# Fitting a nanobody to a DUF3553 domain

A binder at this site had to reconcile several kinds of chemistry. Greasy side chains lay beside positively charged lysines, a strand offered backbone hydrogen bonds, and a neighbouring loop presented polar groups. Covering the greasy parts risked leaving the polar ones without partners.

The target was a DUF3553 domain-containing protein from Bacteroidota, possibly just one domain of it, and the binder was a 124-residue nanobody (VHH). All structures here were modelled, so every effect on binding is a prediction, not a measurement.

Target sequence: MVEHTPSSDFVASDTSGLKEGDKVEHQKFGFGVVIKMEGAAHNPIATVKFDQNGEKKIMLNYAKLRIL

Starting nanobody: QVQLQESGGGLVQPGGSLRLSCAASGRTFGIYSMGWFRQAPGKGREFVASIGGDGSNTDYTDSVKGRFTISRDNAKNTMYLQMNNLKPEDTATYYCARPDYDIFTSREEDYDHWGQGTQVTVSS

Numbering runs sequentially along each chain, not by an antibody scheme, and residues belong to the binder unless marked as the target's. Each design was built on and compared with the template, the best design up to that point.

At the start, CDR1 residues I31 and S33 rested against target Y62 and M59, respectively. In CDR2, D54, S56 and N57 hydrogen-bonded to target N43. CDR3 paired with a target strand, backbone to backbone, through D102 with target M59 and F104 with target K57. D110 and D112 formed salt bridges with target K56 and K28, respectively.

## The surface around target K28 and M59

Modelled in complex with the target, Y32->L + D54->S + Y101->D was seemingly no different as a binder. Y101 had lain against target H26 and K28, whereas aspartate touched target K28 and F29 and formed a salt bridge with the lysine. S54 kept the hydrogen bond to target N43 but made less contact with it, and position 32 still only grazed target M59. Gains and losses may have cancelled, and the template was retained.

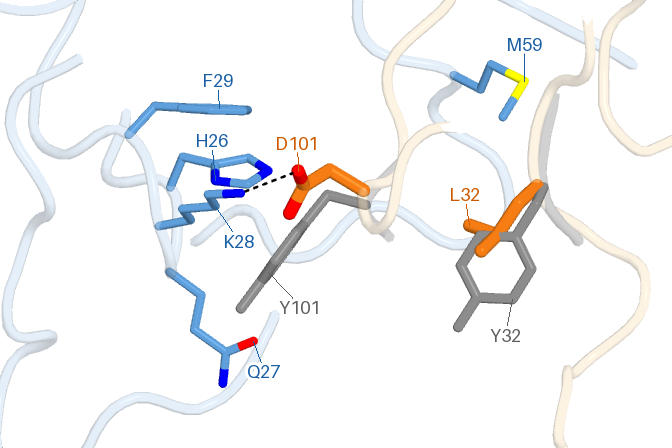
Y101->D and Y32->L near target H26, K28, F29 and M59, with old side chains in gray, new ones in orange and target residues in blue. Each close-up shows one of several predicted models, with close polar atoms joined by dashes; the text counts only contacts that most of the models share.

The design S33->G + D54->E + Y101->P appeared to impair predicted binding and was dropped. It gave no reliable pose, so there were no new contacts to compare. Glycine removed the side chain that met target M59, glutamate lengthened a partner of target N43, and proline constrained the CDR3 backbone. Any of these could have contributed.

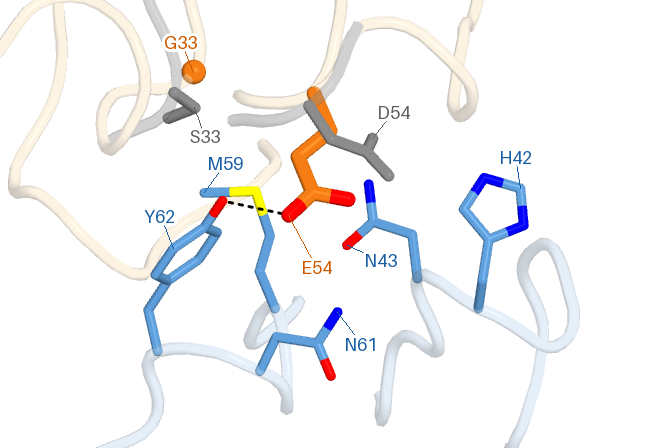
D54->E and S33->G, with target H42, N43 and M59.

For G53->I + Y101->E, the prediction was a greatly improved binder. G53 had hardly reached target M59, but isoleucine settled against both it and target Y62, plausibly burying more greasy surface. E101 exchanged tyrosine's contact with target H26 for one with target F29 and formed a salt bridge with target K28. D54 also gained a hydrogen bond to target H42, and N57 one to the backbone of target A40. Aspartate had made the same salt bridge without a net gain, hinting that the isoleucine or glutamate's longer reach mattered. Both replacements entered the template.

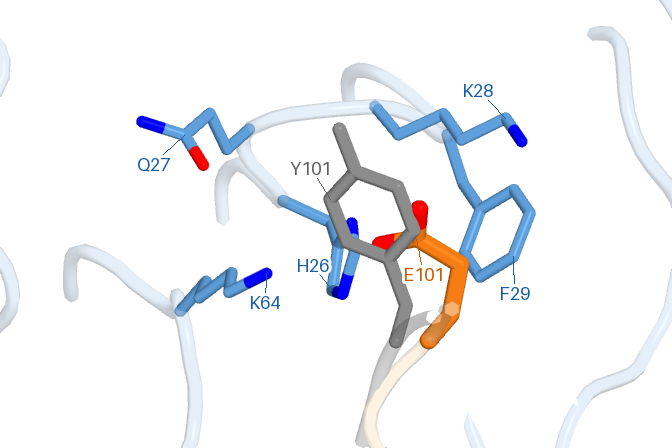
Y101->E beside target H26, K28 and F29.

## CDR2 and CDR3 along the target's loop and strand

Relative to this template, S56->D + N57->I seemed to disfavor complex formation. D56 hydrogen-bonded to target H42 instead of target N43. I57 still touched target I45 but could not reproduce asparagine's bonds to the backbone of target A40 and N43. I103 gained contact with target K56, while F104 lost target I45. Losing the polar links was a likely cost, and the pair was discarded.

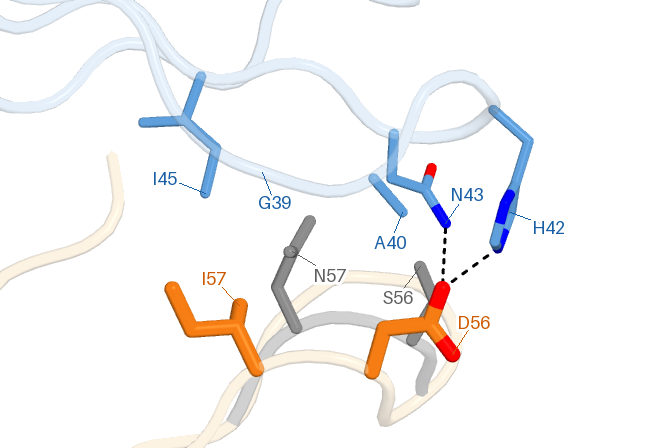
N57->I and S56->D, with target A40, H42, N43 and I45.

The D100->A + F104->M variant was modelled as a much weaker binder and was set aside. Position 100 was marginal to the interface with either residue. M104 preserved the backbone bond to target K57, but where the ring had covered target I45, K57 and M59, methionine lay against only the last. The bond from D54 to target H42 and the E101 salt bridge also vanished. A broad ring may have steadied the whole arrangement.

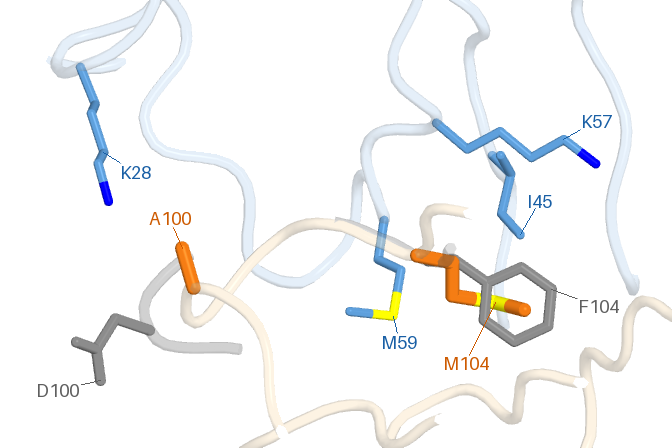
F104->M and D100->A, with target K28, I45, K57 and M59.

The combination S33->R + S56->V + I103->L appeared to impair predicted binding severely. No dependable complex emerged, and it went no further. Arginine put a long, charged chain where serine had met target M59, valine removed a hydroxyl bonded to target N43, and leucine reshaped the contact with target F29. Their effects could not be separated.

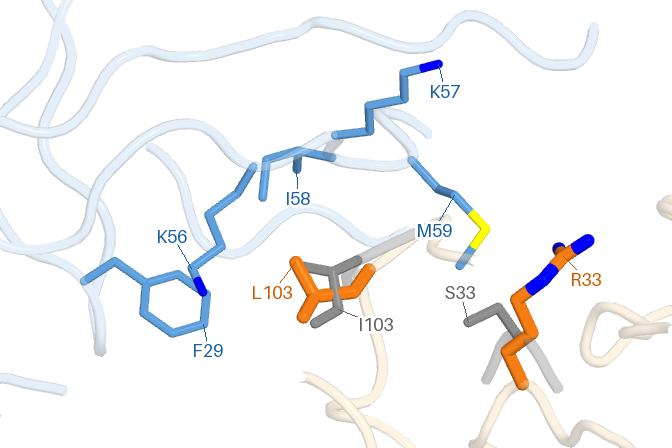
I103->L and S33->R, with target F29, K56 and M59.

For D54->S + I103->L, the computed verdict was an impaired binder, leaving the template in place. Leucine kept the contact with target F29 and added target K56, while D102 gained target I58. However, S54 bonded only to target N43, giving up target H42, and N57 lost its bond to target A40. The extra contacts apparently did not make up for a thinner CDR2 network or a changed fit at 103.

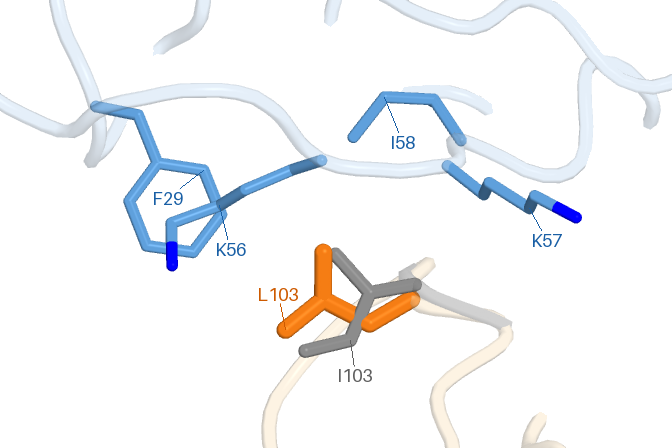
I103->L beside target F29, K56 and I58.

Compared with the template, D54->S + E101->F + I103->Y seemed to disfavor complex formation strongly, and it was rejected. The pose was too uncertain to interpret. The design removed the acids that had engaged target H42 and K28, and two adjacent rings may have crowded target F29.

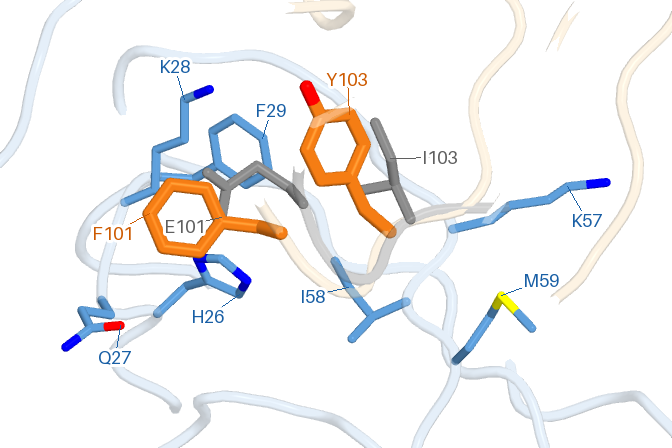
I103->Y and E101->F around target H26, K28 and F29.

In the modelled complex, S56->I + D102->M was seemingly a weaker binder and was not kept. Methionine preserved the backbone bond to target M59 and lay against target M59, Y62 and A63, but gave up aspartate's bonds to target H26 and the backbone of target K64. E101 gained contact with target H26, and D112 regained a salt bridge to target K28. Meanwhile, I56 found no lasting partner, N57 lost both bonds to the target backbone, and I53 left target Y62. The cost could therefore have arisen in either loop.

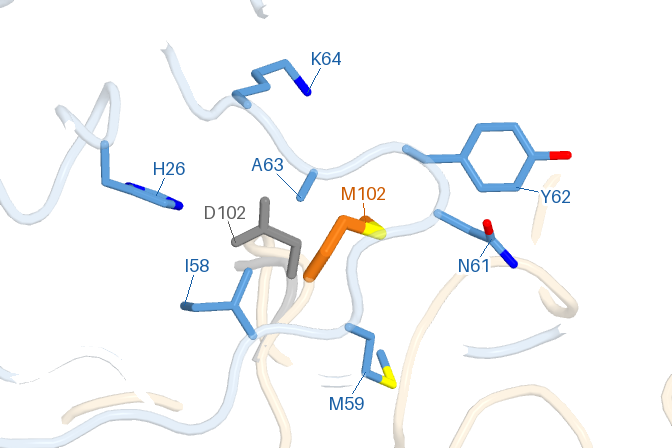
D102->M among target H26, M59, Y62, A63 and K64.

## Side-chain size and shape near target I45, M59 and F29

The pair S33->I + N57->W appeared to harm predicted binding greatly and was abandoned without yielding a credible pose. Both replacements added bulk, one against target M59 and the other where asparagine had bonded to the backbone of target A40 and N43. Crowding was a plausible but unconfirmed cause.

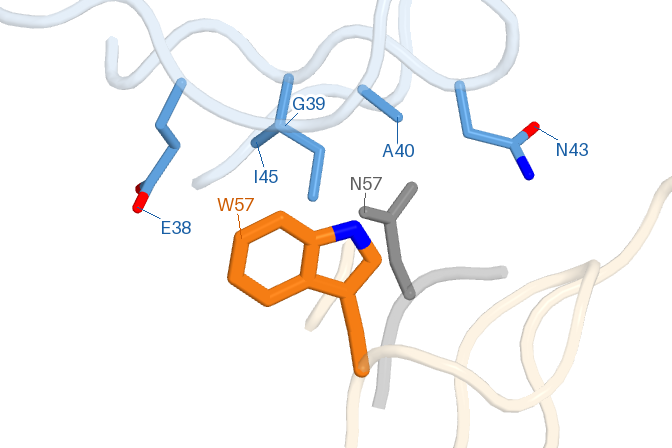
N57->W near target A40, N43 and I45.

For I103->V + F104->T + D110->T, the prediction was a badly impaired binder with no well-defined placement. Smaller side chains offered less to target F29 and the patch around target M59, and T110 could not form the salt bridge to target K56. Several supports were probably weakened at once, and the template stayed.

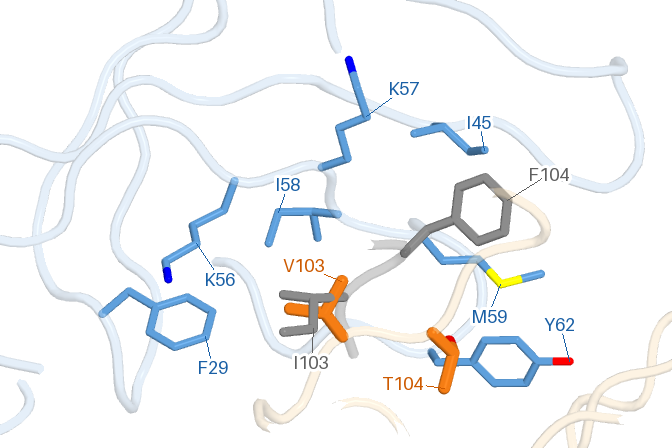
I103->V and F104->T, with target F29, I45, K57 and M59.

Against the template, D54->S + F104->K seemed to disfavor the complex sharply and was passed over. No trustworthy pose was available. Lysine replaced the ring with a positive charge near target I45, M59 and K57, an unpromising match for greasy surface and another lysine. D54->S had appeared in designs that fared less badly, which cast suspicion on position 104.

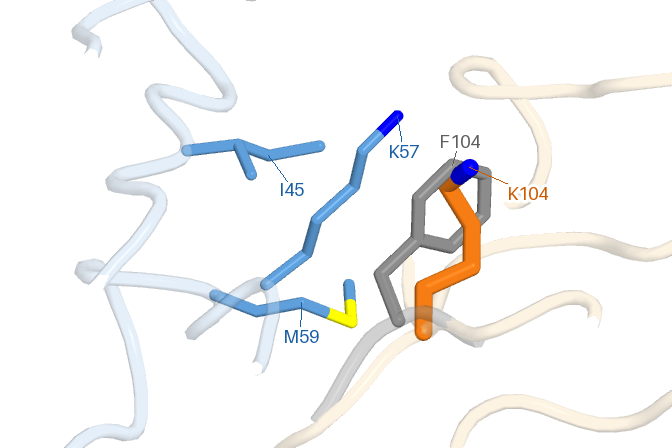
F104->K beside target I45, K57 and M59.

The S56->F + N57->H variant was seemingly a far weaker binder in its modelled complex and was not adopted. F56 lost serine's bond to target N43 and made no persistent contact. H57 touched target I45 but, although polar, did not recover the bonds to the target backbone. D54 gained contact with target N43 and I103 with target K56, while D102 lost some with target H26. Hydrogen bonding at 57 evidently depended on geometry as well as polarity.

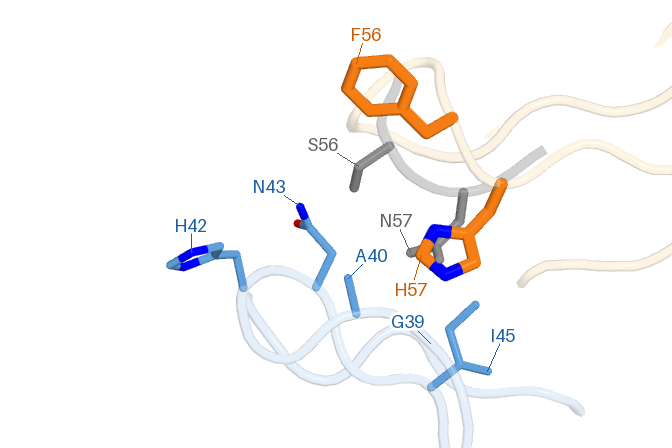
N57->H and S56->F, with target A40, H42, N43 and I45.

The design S33->Y + I103->F appeared to impair predicted binding heavily and was also dropped. Its placement was unresolved. Rings might suit target M59 and F29 chemically, but one or both may have been too large for the spaces that serine and isoleucine had occupied.

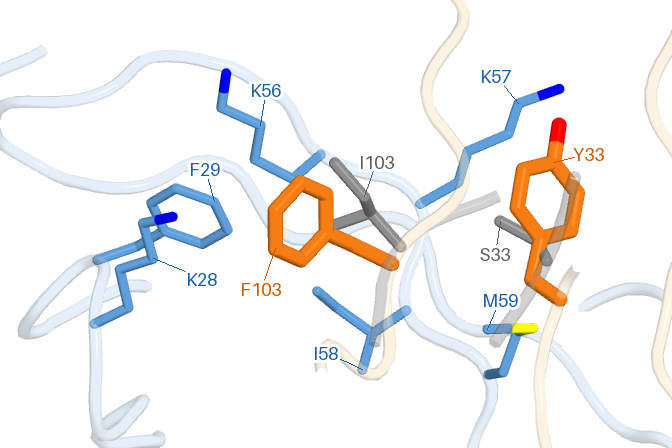
I103->F and S33->Y, with target F29 and M59.

## The flanks at target Y62 and K56

For I31->E + D102->F, the computed verdict was an improved binder. E31 stayed against target Y62. F102 kept the backbone bond to target M59 and covered target Y62 and A63, surrendering aspartate's bonds to target H26 and K64. E101 now hydrogen-bonded to target H26, perhaps compensating. N57 gained a bond to target N43 as D54 and S56 lost theirs, and I53 left target Y62. A ring may have fitted here better than flexible methionine, although the accompanying replacements differed. Both changes joined the template.

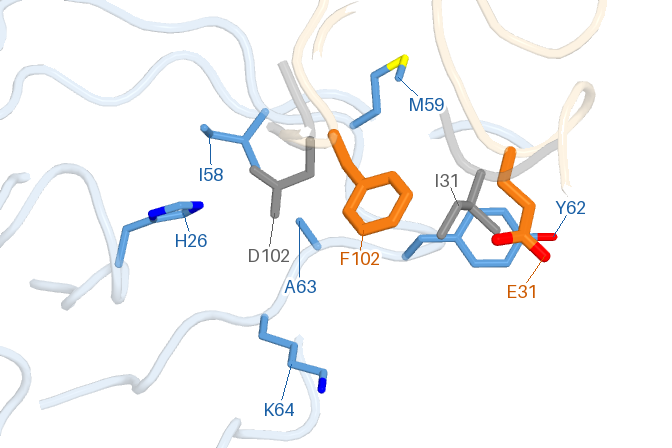
D102->F and I31->E, with target H26, M59, Y62 and A63.

Relative to that template, S33->A + R107->K + D110->E seemed to favor complex formation. Alanine kept the contact with target M59 using a small, nonpolar side chain. E110 preserved the salt bridge to target K56 and also lay against that residue, plausibly through its extra length. K107 still placed a like charge near target K56, and D54 recovered its bond to target N43. No single replacement could be credited, and all three were kept.

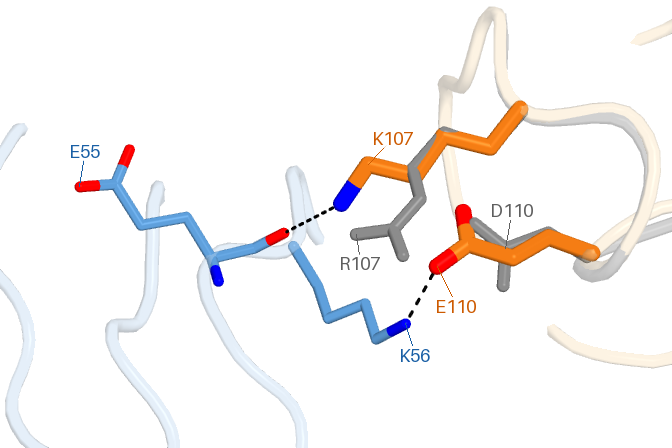
R107->K and D110->E beside target E55 and K56.

## What the target asks of a binder

The best design overall carried I31->E + S33->A + G53->I + Y101->E + D102->F + R107->K + D110->E. It had a confidently modelled interface and was predicted to bind far better than the starting nanobody.

Final nanobody: QVQLQESGGGLVQPGGSLRLSCAASGRTFGEYAMGWFRQAPGKGREFVASIGIDGSNTDYTDSVKGRFTISRDNAKNTMYLQMNNLKPEDTATYYCARPDEFIFTSKEEEYDHWGQGTQVTVSS

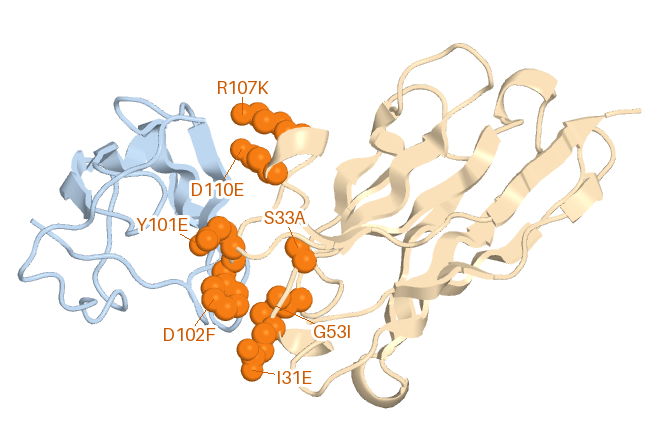
The whole final complex, with the target in pale blue, the binder in pale orange and side chains that differ from the start as orange spheres.

The predictions favored a nonpolar CDR3 core paired with the target strand: F102 over target Y62 and A63, I103 against target F29, and F104 on target K57 and M59. Around target M59, they favored isoleucine at 53 and a small alanine or serine at 33. The rim suited polar residues, with D54 and N57 bonding to the loop around target N43, and E31 resting on target Y62. Glutamates at 101 and 110 suited target K28 and K56, although only E110 showed a salt bridge in the final model.

The predictions disfavored designs with glycine or bulk at 33, large or greasy residues at 56 and 57, or any tested replacement of I103 or F104. Because replacements always came in groups, these preferences remain inferences about individual positions.